# Mutating a minibinder against a MoaD/ThiS family protein

The target was a MoaD/ThiS family protein from Nitrososphaerota.

Target sequence: MMSMRVKVKFVPGRIAEYFHSKGDVELIDLPDGSRYRDLLNCLEERFCGSPGESLLDSFTCLCGGVPIPRKLEEPVNPGDEVVVVTLALGG

Starting binder sequence: MDIKIKKKKGKKLSIDIEADSIKEILEALAYASEEADAELKIFISAAQRIVLDYMFEGEYEDFKYKKFKFEVDAEGNGIFTFIFEKLQ

The predicted pose of the binder on its target:
Amino acid sequence: MMSMRVKVKFVPGRIAEYFHSKGDVELIDLPDGSRYRDLLNCLEERFCGSPGESLLDSFTCLCGGVPIPRKLEEPVNPGDEVVVVTLALGG
Amino acid sequence: MDIKIKKKKGKKLSIDIEADSIKEILEALAYASEEADAELKIFISAAQRIVLDYMFEGEYEDFKYKKFKFEVDAEGNGIFTFIFEKLQ
Repeated sequence: MMSMRVKVKFVPGRIAEYFHSKGDVELIDLPDGSRYRDLLNCLEERFCGSPGESLLDSFTCLCGGVPIPRKLEEPVNPGDEVVVVTLALGG
Repeated sequence: MDIKIKKKKGKKLSIDIEADSIKEILEALAYASEEADAELKIFISAAQRIVLDYMFEGEYEDFKYKKFKFEVDAEGNGIFTFIFEKLQ
């Protein structure tokens, strides 16, 4: 099984701690053929929020300016850059 | 990208953003929320929701965003203005 790396950028960088990331950018390994649904699930597992809280209650995830929930079934490409953006009052 | 937050005569608040994409507008609002007090955060959150709704619709992909303005009038009503330029 081959894997790919997806670059995830946190905006602002401070929110990276909610995903156990040490930097403003994180590289996430996914199996080749993964879809954006798989990436979102990975981020949900990393997310340290209140019990029952989804990361989408506090953040939005974009790829190429498109909210990931609009492209859940699309394949993730190597080198794609994903941005996690904080929502005010989401935290 | 430029963001300005100010009070205007007869208004509680004005947020002006000049950006080349709606994504940049959303990100600018996120950065602004870091420095915002609780009241301003409420209005930034409302602005972000409006921007997200447009992003989910996808209808604006053929347009370059020139300016986003969010204003709160003296009565507390939020007024959103988007200015677009059609992509060539």

Every structure and effect reported here came from computational prediction, not measurement.

## The binder's two helices

The thing to know about isoleucine 42 to arginine with phenylalanine 56 to methionine is that the pair strengthened the predicted interaction. In helix 2, Arg42 gave up isoleucine's contact with target Leu89, while Met56 kept target Pro67 and Arg70 but not Pro69. These losses did not explain the gain. This design became the parent.

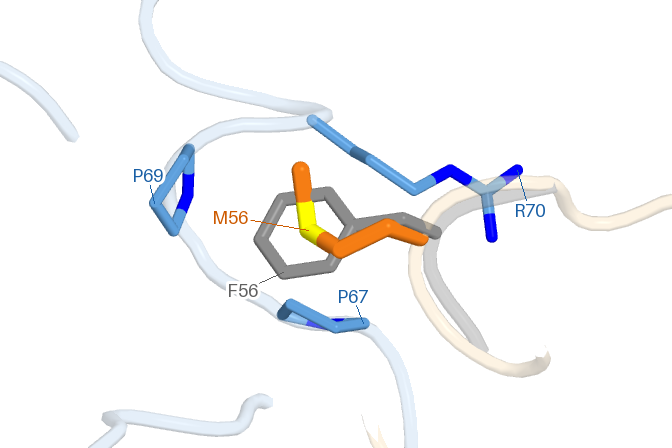
Phenylalanine 56 to methionine, with the old side chain gray, the new one orange, and target Pro67, Pro69 and Arg70 blue. Here and below, any dashes link polar atoms that lie close in one sampled model; the description keeps to bonds found in a majority of the models.

In the design combining glutamate 27 to methionine, tyrosine 31 to phenylalanine, serine 45 to leucine and methionine 56 to tryptophan, predicted recognition was far poorer. No reliable binding geometry emerged. Leucine could not supply Ser45's hydrogen bond to the target Ala88 backbone, one possible cause among several.

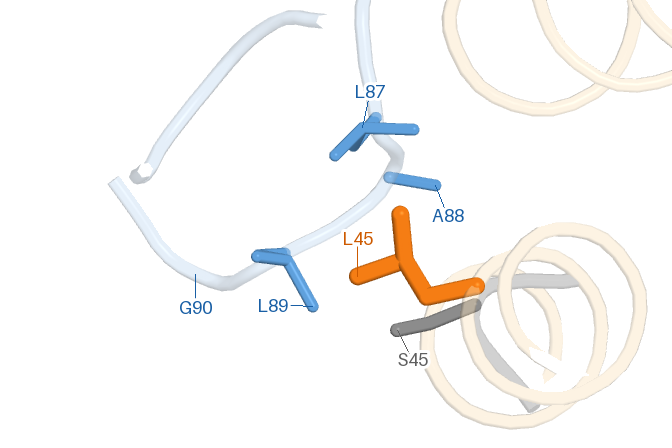
Serine 45 to leucine, overlaid on the parent's pose, with target Leu87, Ala88 and Leu89.

With alanine 30 to serine and arginine 49 to tryptophan applied, predicted binding was greatly reduced. Ser30 turned a glancing contact with target Thr86 into a backbone hydrogen bond, and Trp49 reached target Leu87, where arginine had had no stable partner. The added contacts left the decline unexplained.

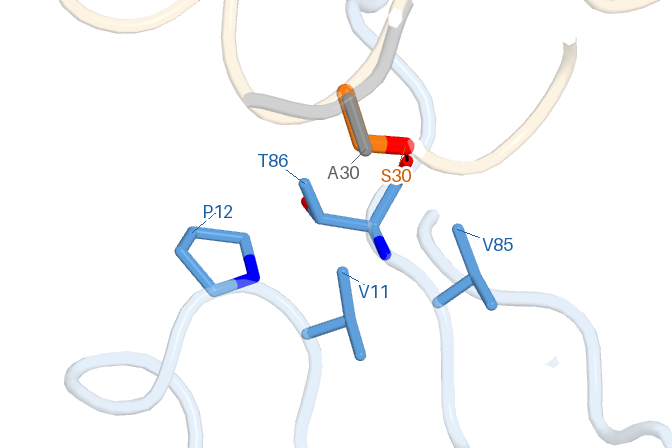
Alanine 30 to serine beside target Val11, Pro12, Val85 and Thr86.

## Around target Gly65 and Arg70

Introduced together, isoleucine 5 to valine, lysine 23 to glutamine, glutamate 61 to aspartate and glycine 78 to glutamate were a predicted improvement for binding. Gln23 in helix 1 kept lysine's contacts with target Leu62 and Gly65 and added a hydrogen bond to the Gly65 backbone, a plausible but unisolated contributor. Asp61 preserved the binder loop's salt bridge to target Arg70, and both strand mutations lay outside the interface. All four were carried forward.

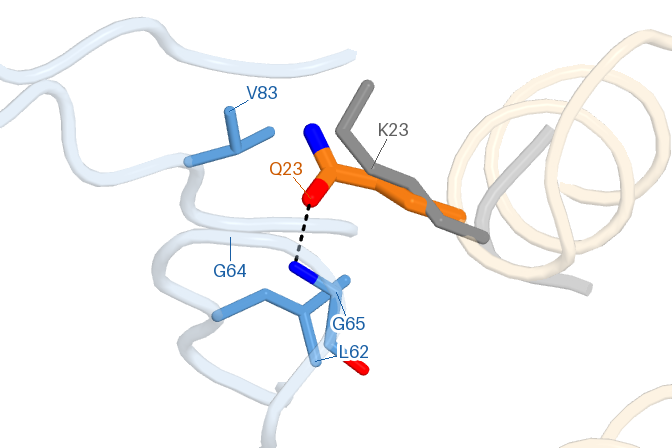
Lysine 23 to glutamine beside target Leu62 and Gly65.

Binding was computed for glutamine 23 to methionine with lysine 41 to phenylalanine, which hurt it. Met23 reached target Val83, and Phe41 rested against target Ala88 and Leu89, which lysine had only grazed. The hydrogen bond to target Gly65 disappeared, and may have been worth more than the extra nonpolar contact.

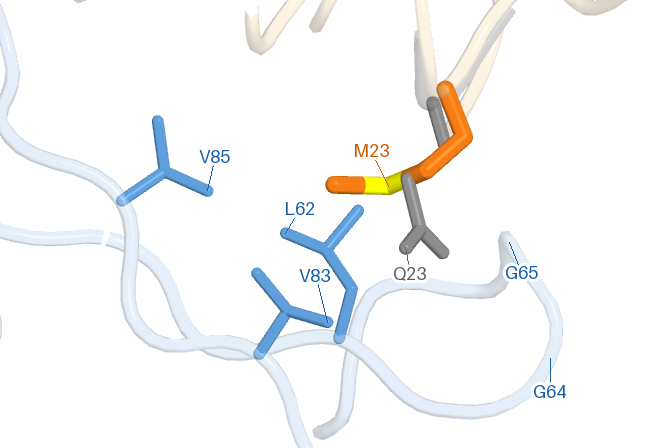
Glutamine 23 to methionine beside target Leu62, Gly65 and Val83.

When methionine 55 to glutamate and aspartate 61 to asparagine went into the parent, predicted affinity fell. Glu55 formed a salt bridge with target Arg70 but lost methionine's contacts with target Leu62 and Gly65, while neutral Asn61 let go of Arg70. The relocated charge apparently did not cover those losses.

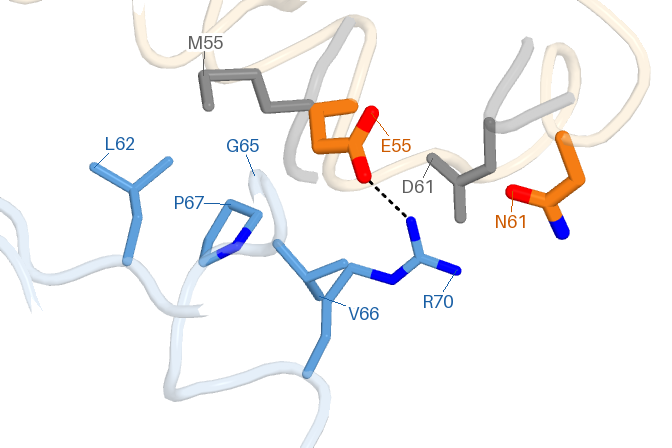
Methionine 55 to glutamate and aspartate 61 to asparagine beside target Leu62, Pro67 and Arg70.

The thing to know about leucine 26 to proline with glycine 58 to leucine is that they greatly weakened the modelled interaction. Pro26, like leucine, only brushed the target, but proline lacks a backbone NH and may have strained helix 1. In the loop, Leu58 made a backbone hydrogen bond to target Arg70, while Asp61 lost its salt bridge.

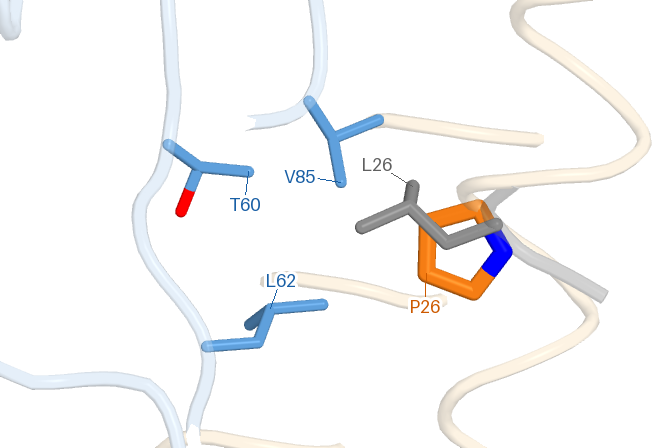
Leucine 26 to proline beside target Thr60, Leu62 and Val85.

In the design with glutamine 23 to leucine, tyrosine 31 to phenylalanine, serine 33 to asparagine and leucine 52 to phenylalanine, predicted recognition was much poorer. The binder could not be placed with confidence, so its contacts were unknown. Removing the amide that bonded to target Gly65, or adding bulk against target Thr60, could have contributed.

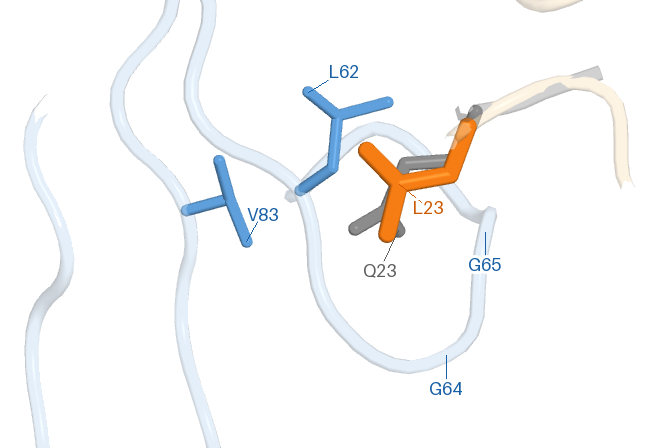
Glutamine 23 to leucine with target Leu62, Gly65 and Val83.

## The helices and the adjoining loop

With phenylalanine 43 to alanine and aspartate 53 to arginine applied, predicted binding was enhanced. Neither helix 2 position held a stable target contact before or after, so the contacts offered no explanation. Both mutations joined the parent.

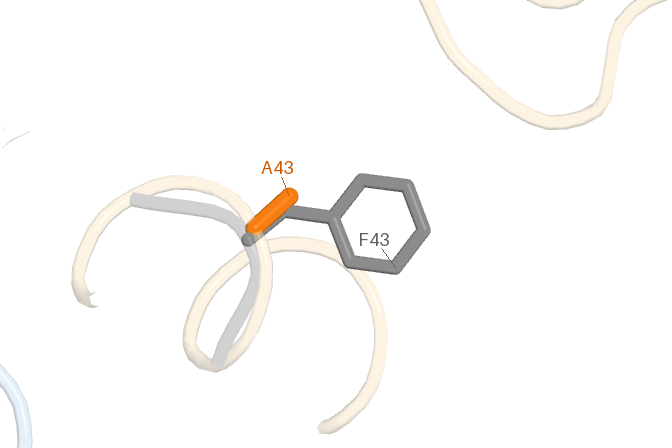
Phenylalanine 43 to alanine, with no target residue near enough to draw.

Introduced into this parent, leucine 26 to lysine and aspartate 61 to arginine were a large setback for predicted binding. No dependable complex was obtained. Leu26 had lain against target Val85, and Asp61 had paired with target Arg70. A charge on that nonpolar patch and repulsion between arginines were both plausible causes.

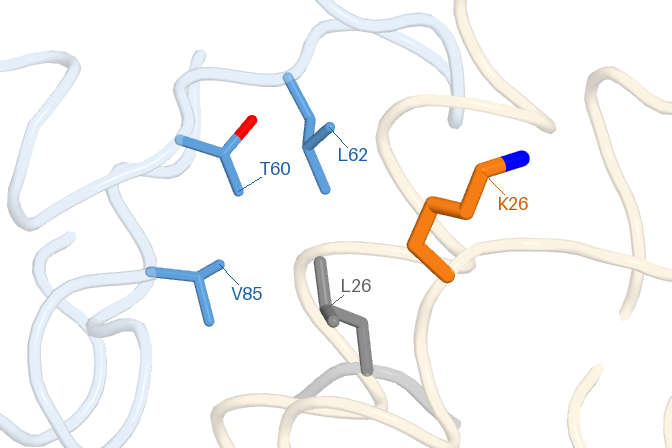
Leucine 26 to lysine, overlaid on the parent's pose, with target Thr60, Leu62 and Val85.

Binding was modelled for glutamine 23 to valine, glutamate 27 to aspartate, isoleucine 44 to leucine and glycine 58 to serine, which together hurt it badly. Val23 traded target Leu62 and Gly65 for Val83, Asp27 stayed on target Val11, and Leu44 drew back from target Ala88. Ser58 gained a backbone hydrogen bond to target Arg70. Binder Tyr31 lost target Val11 and Pro12, suggesting that helix 1 had shifted.

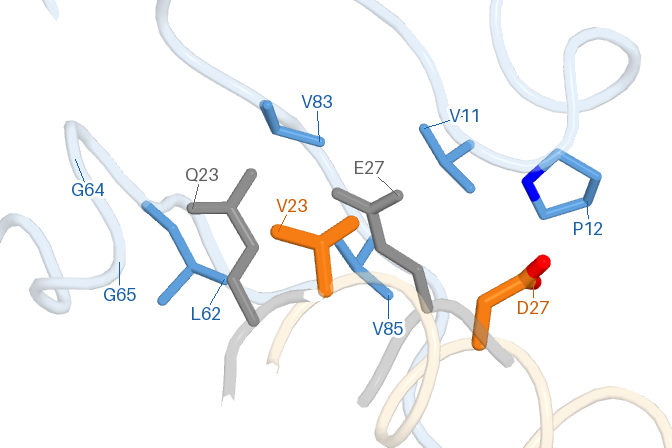
Glutamine 23 to valine and glutamate 27 to aspartate beside target Val11, Gly65 and Val83.

## Around target Thr86 and Pro67

When glutamine 48 to methionine and methionine 55 to histidine went in, expected affinity fell. Met48 still lay against target Leu87 but, lacking an amide, lost the hydrogen bonds to the backbone of target Thr86 and Ala88. His55 kept the backbone bond to target Arg70 but left Leu62 and Pro67.

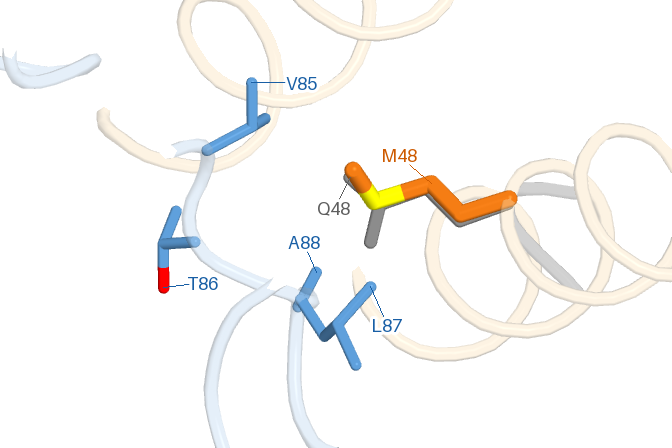
Glutamine 48 to methionine beside target Thr86, Leu87 and Ala88.

In the design with tyrosine 31 to glutamate and methionine 55 to alanine, predicted recognition was essentially intact. Glu31 still covered target Val11 and Pro12. Ala55 lost target Leu62 but retained Pro67 and the backbone bond to Arg70, so neither large side chain seemed essential. The parent was kept.

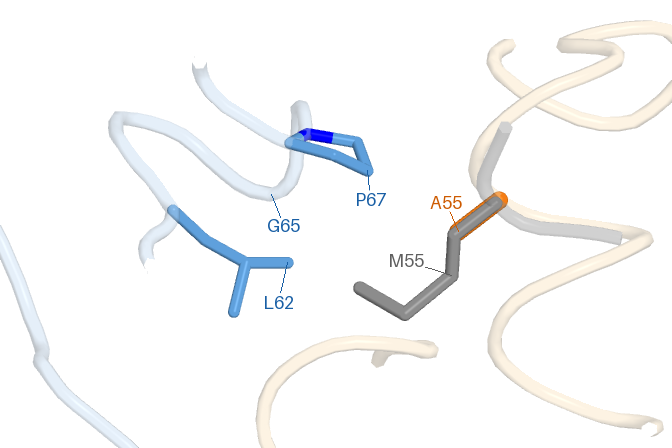
Methionine 55 to alanine beside target Leu62, Gly65 and Pro67.

The thing to know about glutamine 48 to phenylalanine with leucine 52 to phenylalanine is that they sharply weakened the predicted interaction. Phe52 stayed on target Thr60, and Phe48 met target Val85 and Leu87. However, the hydrogen bonds from binder Gln48 and Ser45 to the target backbone vanished, and aromatic bulk seemed a poor substitute.

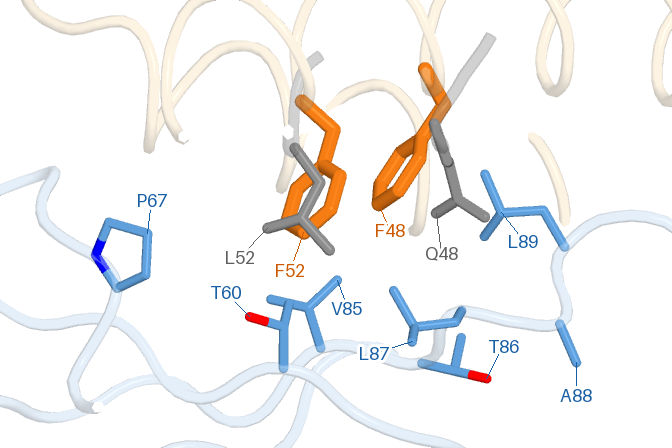
Glutamine 48 and leucine 52, each to phenylalanine, beside target Thr60, Val85 and Leu87.

## Target Leu89, Arg70 and Val11

With arginine 42 to lysine and aspartate 61 to asparagine applied, computed binding was reduced. Arg42 rested on target Leu89 in this parent, whereas Lys42 only skimmed it. Asn61 again lacked the salt bridge to target Arg70, suggesting that aspartate's charge mattered beyond its shape.

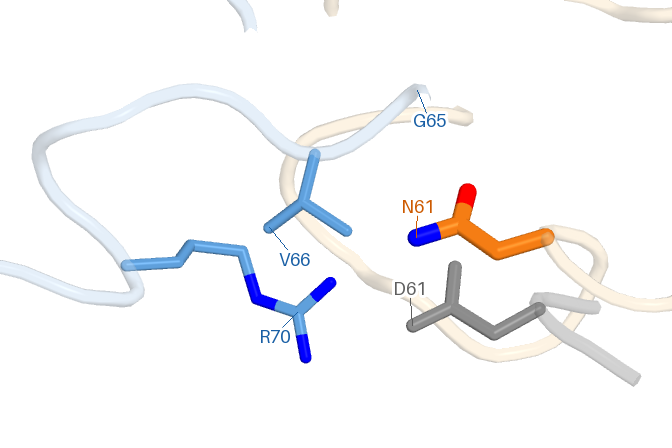
Aspartate 61 to asparagine beside target Gly65, Val66 and Arg70.

Introduced together, glutamate 27 to methionine, serine 33 to alanine, methionine 55 to alanine and valine 72 to methionine were roughly neutral for predicted binding. Met27 kept target Val11 and Ala55 kept target Pro67, which may explain the tolerance. Binder position 33 stayed marginal and position 72 stayed off the interface. None was carried forward.

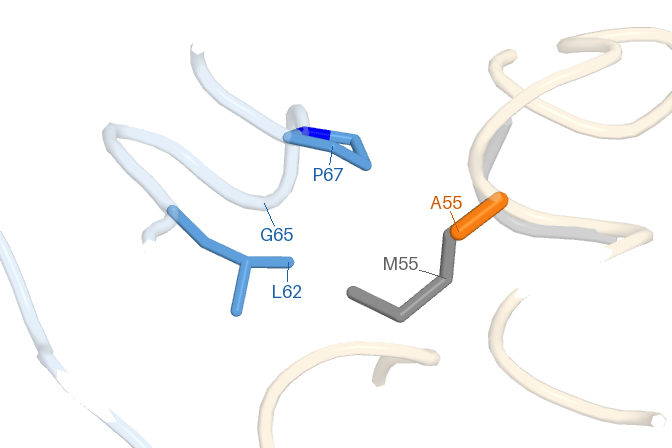
Methionine 55 to alanine with target Leu62, Gly65 and Pro67.

Binding was computed for lysine 41 to glutamine with methionine 55 to phenylalanine, which hurt it severely. Gln41 loosened the contact with target Leu89. Phe55, like histidine earlier, lost target Leu62 and Pro67, and binder Gln23 again stopped packing against target Leu62 and Gly65. A ring may fit poorly at position 55.

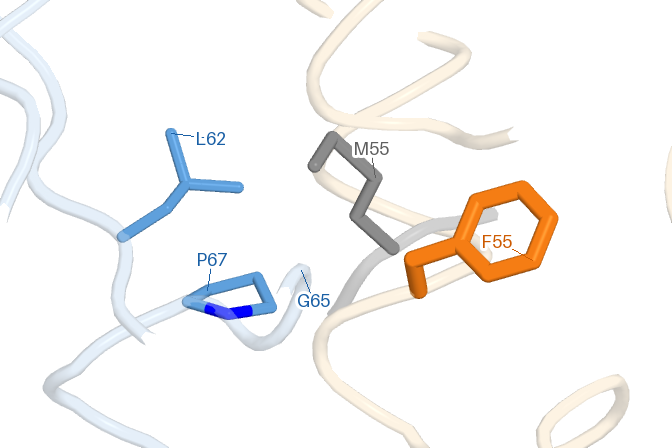
Methionine 55 to phenylalanine beside target Leu62, Gly65 and Pro67.

When alanine 30 to asparagine and glycine 58 to tyrosine went in, predicted affinity fell steeply. No trustworthy arrangement emerged. Ala30 had sat just against target Val11, Pro12, Val85 and Thr86, and Gly58 beside target Arg70, so larger residues may have crowded either site.

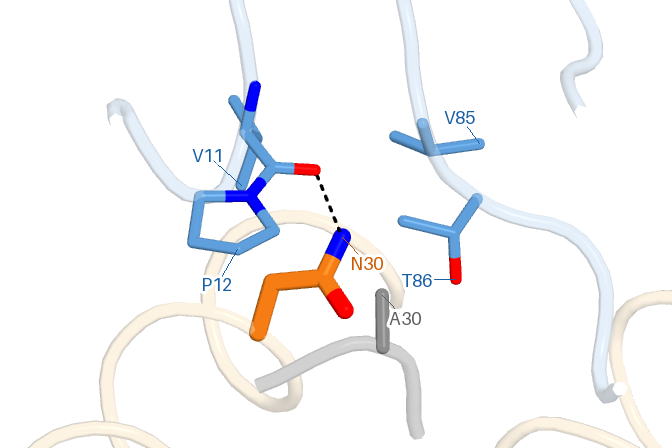
Alanine 30 to asparagine with target Val11, Pro12, Val85 and Thr86.

## The whole interface

The best design was the parent completed by phenylalanine 43 to alanine and aspartate 53 to arginine, which also carried Val5, Gln23, Arg42, Met56, Asp61 and Glu78. Its interface was modelled confidently, and its predicted binding was far better than the starting binder's.

Final binder sequence: MDIKVKKKKGKKLSIDIEADSIQEILEALAYASEEADAELKRAISAAQRIVLRYMMEGEYDDFKYKKFKFEVDAEGNEIFTFIFEKLQ

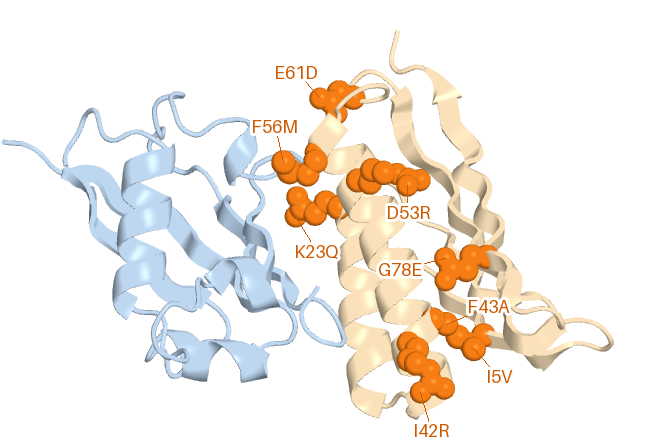
The final complex, with the target pale blue, the binder pale orange and side chains differing from the start as orange spheres.

The predictions favored polar side chains facing the target's backbone: binder Gln23 at target Gly65, Ser45 at target Ala88, and Gln48 at target Thr86 and Ala88. They also favored an acid at binder position 61 for target Arg70. Binder Glu34 paired with target Arg14 but was never varied.

Around these, the favored packing placed binder Leu26 on target Val85, Leu52 on Thr60, Met55 and Met56 on Pro67, and Lys41, Arg42 and Ile44 along Ala88 and Leu89. Methionine at 27, glutamate at 31 and alanine at 55 were tolerated.

The predictions disfavored designs with nonpolar replacements at binder positions 23, 45 or 48, no acid at 61, proline or lysine at 26, rings at 52 or 55, or larger residues at 30 or 58. Because every mutation came with others, each of these preferences remained an inference.